# Fitting a minibinder to ribosomal protein uS8

A protein surface that mixes greasy side chains with charges and exposed backbone poses a chemical problem: a partner has to cover the nonpolar parts without leaving polar groups cut off from water and unpaired. The site considered here, formed by strands and loops of small ribosomal subunit protein uS8 from Ureaplasma parvum serovar 3, is such a surface.

The target sequence: MYLDPIAELITKINNGRKAHKAEVSFATSKLKTAILELLVKEGYIKSYDIRPTENNKSETVVKLKYKNQTTSSINGFKQISKPGLRIYSTHLNLPKVLNGLGIAIITTSKGVMSDKQARKENVGGEVIAYVW

The starting design, a helical minibinder of 77 residues: DEREELLEKIEELLEQTEEKIEEFRRKGNKSITDQLKLIYHELEVPYEVTENKILPLKIMKNVFENLKKEFKKLIAQ

All structures and outcomes here are computed rather than measured. Each round makes a mutation in the binder and compares the variant with the best design so far.

Round 1. With Lys37Val, binding is expected to stay level with the starting design. Neither the long lysine nor the short, branched valine makes lasting contact with the target from this spot on helix 2, so there seems little to lose or gain. Lys37 stays.

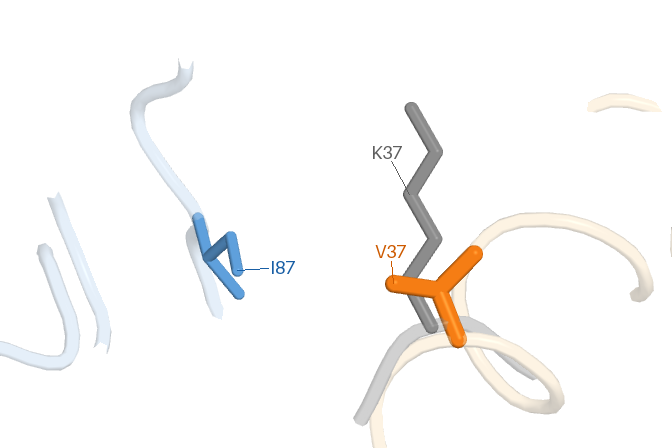
Lys37Val near target Ile87, with the old side chain in gray, the new one in orange and the target in blue. Dashes in these pictures mark polar contacts in a single prediction; a bond that most other predictions lack is treated as absent in the text.

Round 2. Gln35Phe greatly weakens predicted binding. The glutamine, on helix 2, rests against target Asn93, a polar loop residue. With phenylalanine the binder cannot be placed reliably, so there are no new contacts to read. A bulky ring may be a poor substitute for a flexible amide here, and the mutation is dropped.

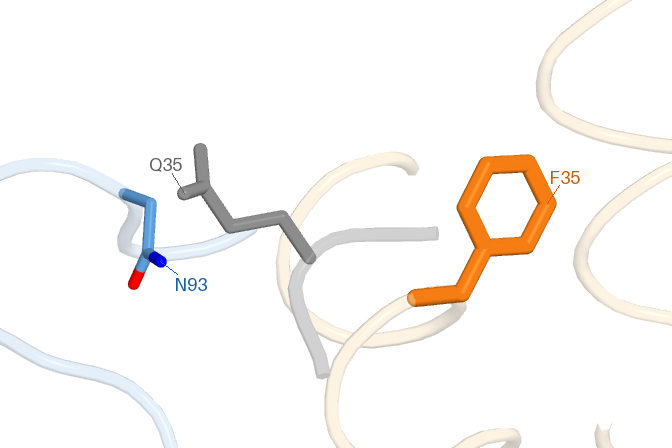
Gln35Phe laid onto the earlier design's pose, beside target Asn93.

Round 3. Val45Met appears highly detrimental to modelled binding. From helix 2, valine nestles among target Val97, Leu98, Tyr130 and Trp132. Methionine loses Leu98, and binder Glu44, Glu48 and Met60 part from target Lys78, Trp132 and Leu98, respectively, although binder Leu38 gains target Val127. The longer chain probably crowds a snug hydrophobic site. Valine stays.

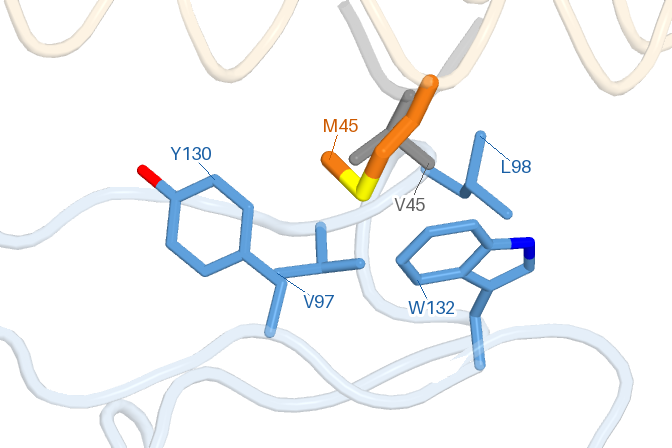
Val45Met among target Val97, Leu98, Tyr130 and Trp132.

Round 4. The Ile54Asn variant is expected to bind about as well as the best design so far. Isoleucine in this binder loop leans on target Asn75, while asparagine finds no regular partner. That contact seems to contribute little, and the mutation is not kept.

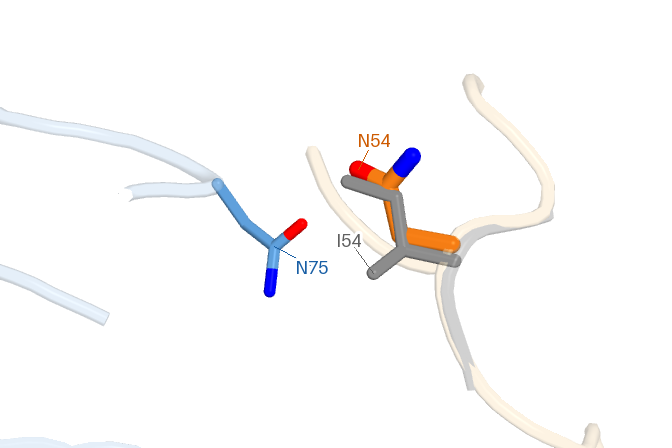
Ile54Asn beside target Asn75.

Round 5. His41Tyr leaves predicted binding essentially unchanged. Either ring projects from helix 2 onto target Ile80, Ile87 and Tyr130, suggesting that both can cover this nonpolar patch. Binder Glu48 loses touch with target Trp132 at no evident cost. Histidine stays.

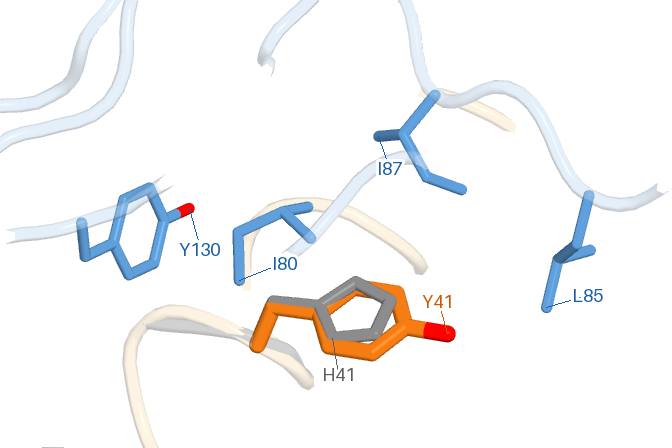
His41Tyr with target Ile80, Leu85, Ile87 and Tyr130.

Round 6. Lys37Arg appears beneficial to computed binding. Where lysine has no settled partner, arginine reaches target Leu85. The charge is the same, so the gain may come from arginine's reach and broad, flat tip. Elsewhere, binder Leu38 picks up target Val127, while binder His41, Val45 and Glu48 lose target Ile87, Tyr130 and Trp132, respectively. This becomes the best design so far.

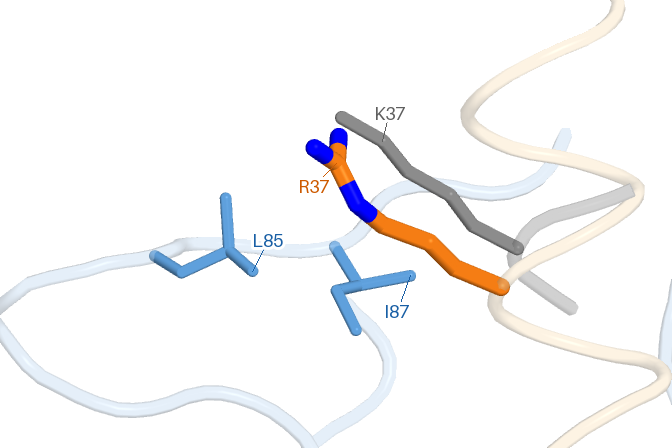
Lys37Arg beside target Leu85 and Ile87.

Round 7. With Asn62Asp, binding is expected to match the best design so far. Both side chains only graze target Asn99 from helix 3, so the added negative charge probably stays out in water. Asparagine is retained.

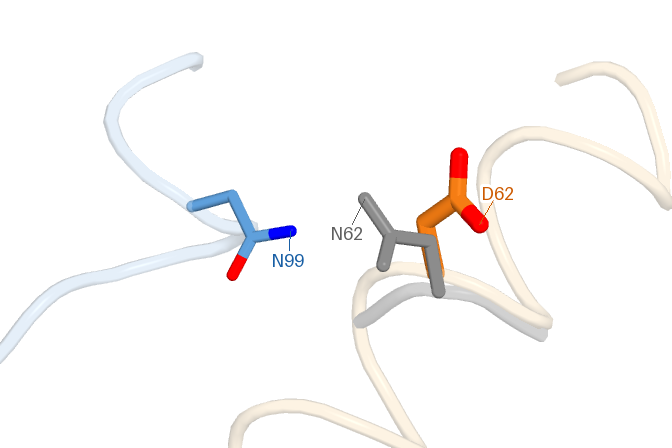
Asn62Asp near target Asn99.

Round 8. Gln35Tyr sharply weakens predicted binding. Glutamine lies against target Asn93, but the tyrosine variant has no dependable bound arrangement. Tyrosine offers a hydroxyl that phenylalanine lacks, yet both fare badly, which points to the large ring as the likely trouble. Gln35 stays.

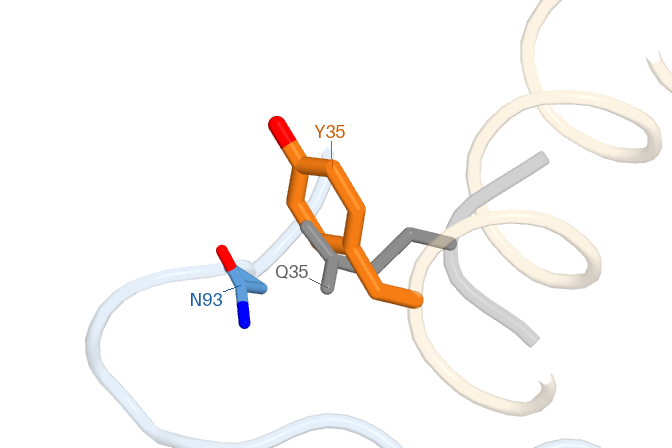
Gln35Tyr beside target Asn93.

Round 9. Val63Glu appears detrimental to modelled binding. Valine on helix 3 touches target Leu98 and Asn99, whereas glutamate keeps only Leu98. Binder Asn66 also loses its hydrogen bond to target Asn99, and binder Pro46 separates from target Leu98. A charge beside that leucine plausibly unsettles the fit along the target loop, and the mutation is discarded.

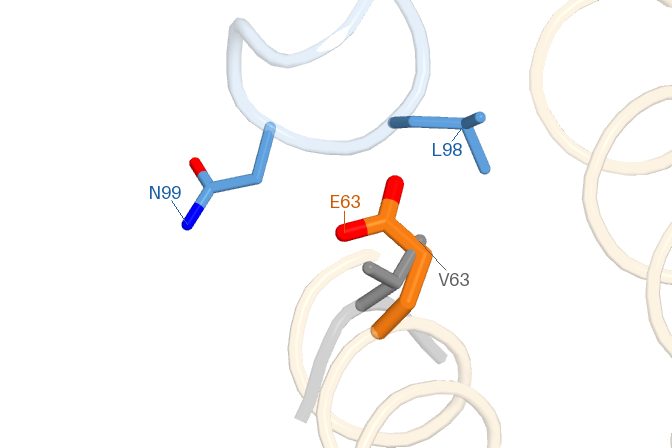
Val63Glu with target Leu98 and Asn99.

Round 10. Once Glu42Gln is made, binding is expected to increase over the best design so far. This helix 2 residue keeps its contacts with target Pro95 and Tyr130 and adds a hydrogen bond to the backbone of target Lys96, while binder Leu38 loses target Ser89. An amide can donate a hydrogen bond, as a carboxylate cannot, and costs less to take out of water. Either property could help. Gln42 is carried forward with Arg37.

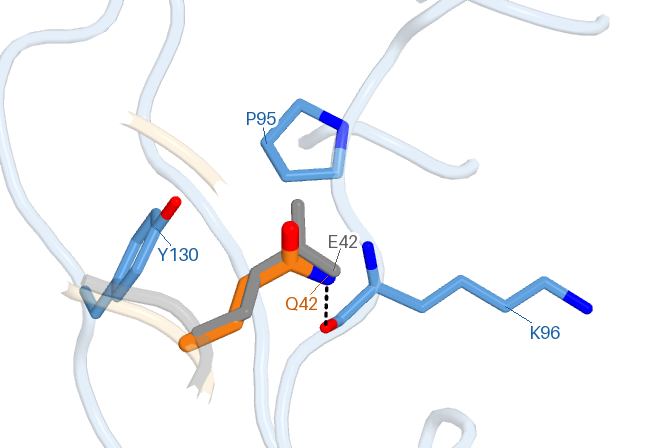
Glu42Gln with target Pro95, Lys96 and Tyr130.

Round 11. Arg37Tyr leaves predicted binding about where it is. In the current design arginine lies across target Leu85 and Ile87, and tyrosine does likewise, consistent with a preference for a long side chain with a flat face. Binder Asp34 gains a hydrogen bond to the backbone of target Tyr88, and binder His41 meets target Lys78, without clear benefit. Arginine stays.

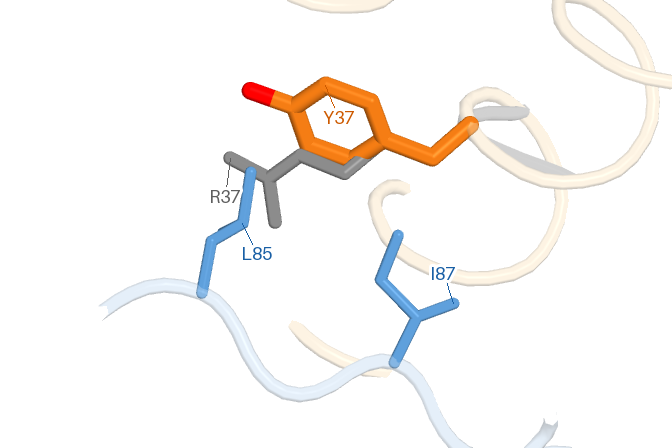
Arg37Tyr beside target Leu85 and Ile87.

Round 12. Asn62Asp, now tried with Gln42 in place, appears inconsequential for computed binding. As before, either residue just brushes target Asn99, and the mutation is left out.

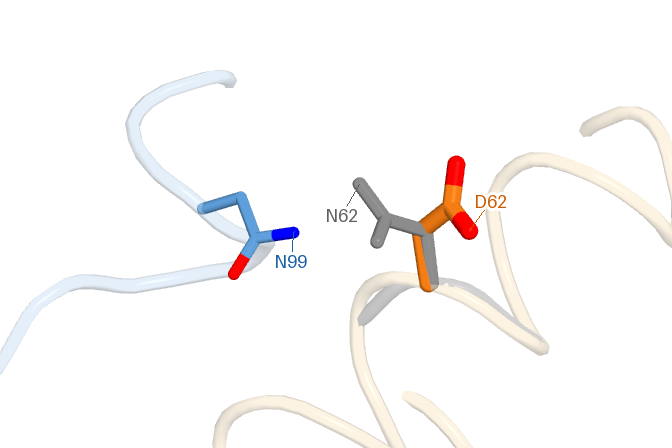
Asn62Asp and the nearby target Asn99.

Round 13. With Leu38Pro, binding is expected to fall far below the best design so far. Leucine fits against target Ile87, Pro95 and Val127, and its backbone forms a hydrogen bond with target Tyr130. Proline keeps only Ile87. It offers less nonpolar reach and, lacking a backbone NH, may also distort helix 2. Leucine stays.

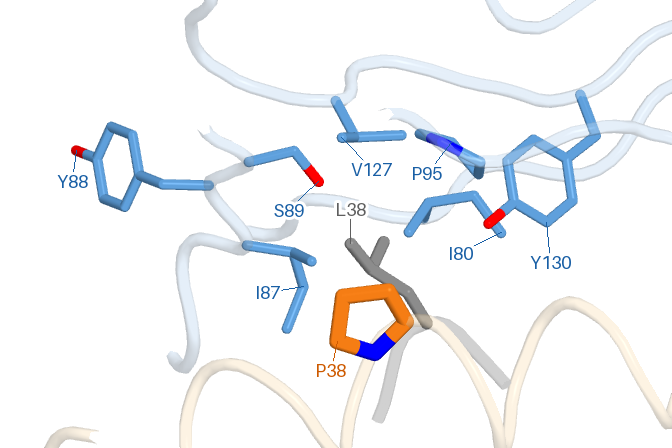
Leu38Pro among target residues including Ile87, Pro95, Val127 and Tyr130.

Round 14. Ala76Ser makes no real difference to predicted binding. The position lies at the far end of helix 3, where neither alanine nor the more polar serine engages the target. Alanine is retained.

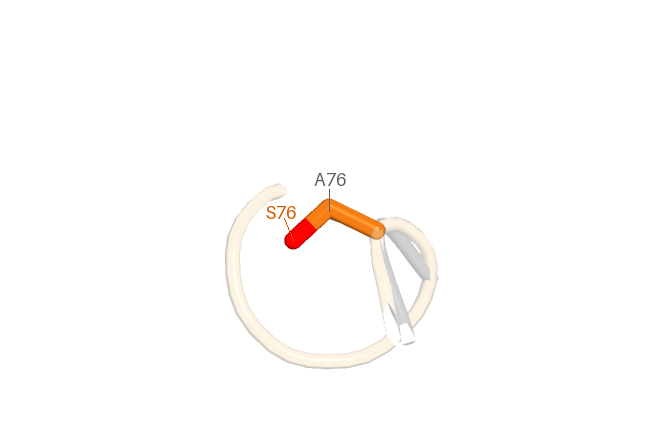
Ala76Ser, with no target residue close enough to draw.

Round 15. Pro46Ala appears beneficial to modelled binding. Proline sits against target Leu98, which alanine hardly reaches, so local contact does not explain the gain. Alanine suits a helix much better and may let helix 2 settle differently. Binder Asp34 gains a hydrogen bond to the backbone of target Tyr88, and binder His41 and Leu55 reach target Lys78 and Leu101, respectively, though binder Val45 loses target Val97. Ala46 is carried forward.

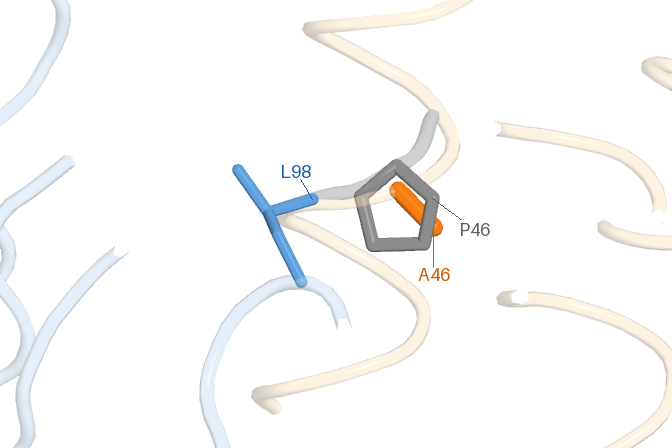
Pro46Ala beside target Leu98.

Round 16. With Gln42Leu, binding is expected to stay level with the best design so far. Glutamine touches target Tyr130 and hydrogen-bonds to the backbone of target Lys96. Leucine gives up that bond but lies against target Pro95, Lys96, Val97 and Tyr130. Wider nonpolar contact may compensate, or shedding glutamate's charge may be what matters most here. Glutamine stays.

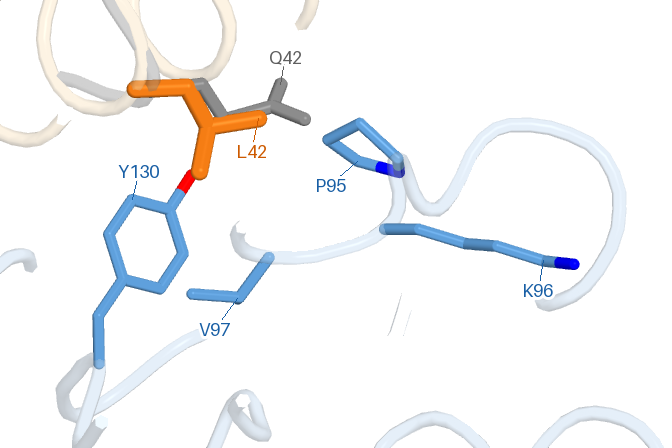
Gln42Leu among target Pro95, Lys96, Val97 and Tyr130.

The best design overall is Lys37Arg/Glu42Gln/Pro46Ala, which ranks far above the start in predicted binding.

Its sequence: DEREELLEKIEELLEQTEEKIEEFRRKGNKSITDQLRLIYHQLEVAYEVTENKILPLKIMKNVFENLKKEFKKLIAQ

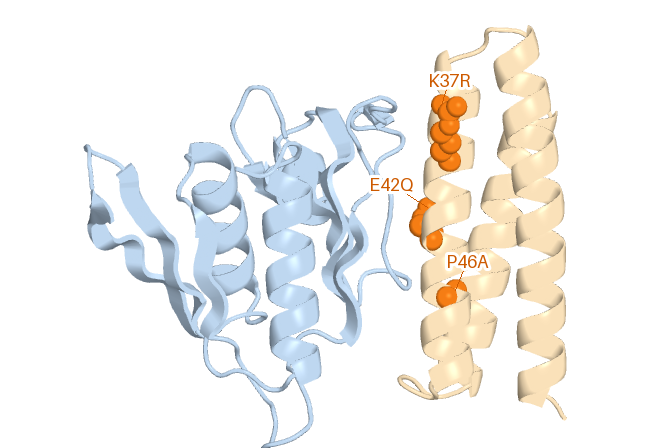
The final complex, with the target in pale blue, the binder in pale orange and side chains that differ from the start as orange spheres.

Against this target, the predictions favor a binder whose helix 2 carries most of the interface through well-sized nonpolar side chains. Binder Leu38 covers target Ile87, Pro95 and Val127, while the compact Val45, along with Val49, meets target Leu98 and Trp132. Helix 3 adds support at target Leu98 and Asn99 through nonpolar Met60 and Val63 and a hydrogen bond from Asn66.

Around that core, the predictions favor arginine or tyrosine at binder position 37, an uncharged glutamine or leucine at 42, alanine at 46 and glutamine at 35. Histidine and tyrosine serve about equally at 41, and the swaps tried at 54, 62 and 76 matter little. They argue against aromatic rings at 35, the longer methionine at 45, negative charge at 42 or 63, and proline at 38 or 46 in the main binding helix.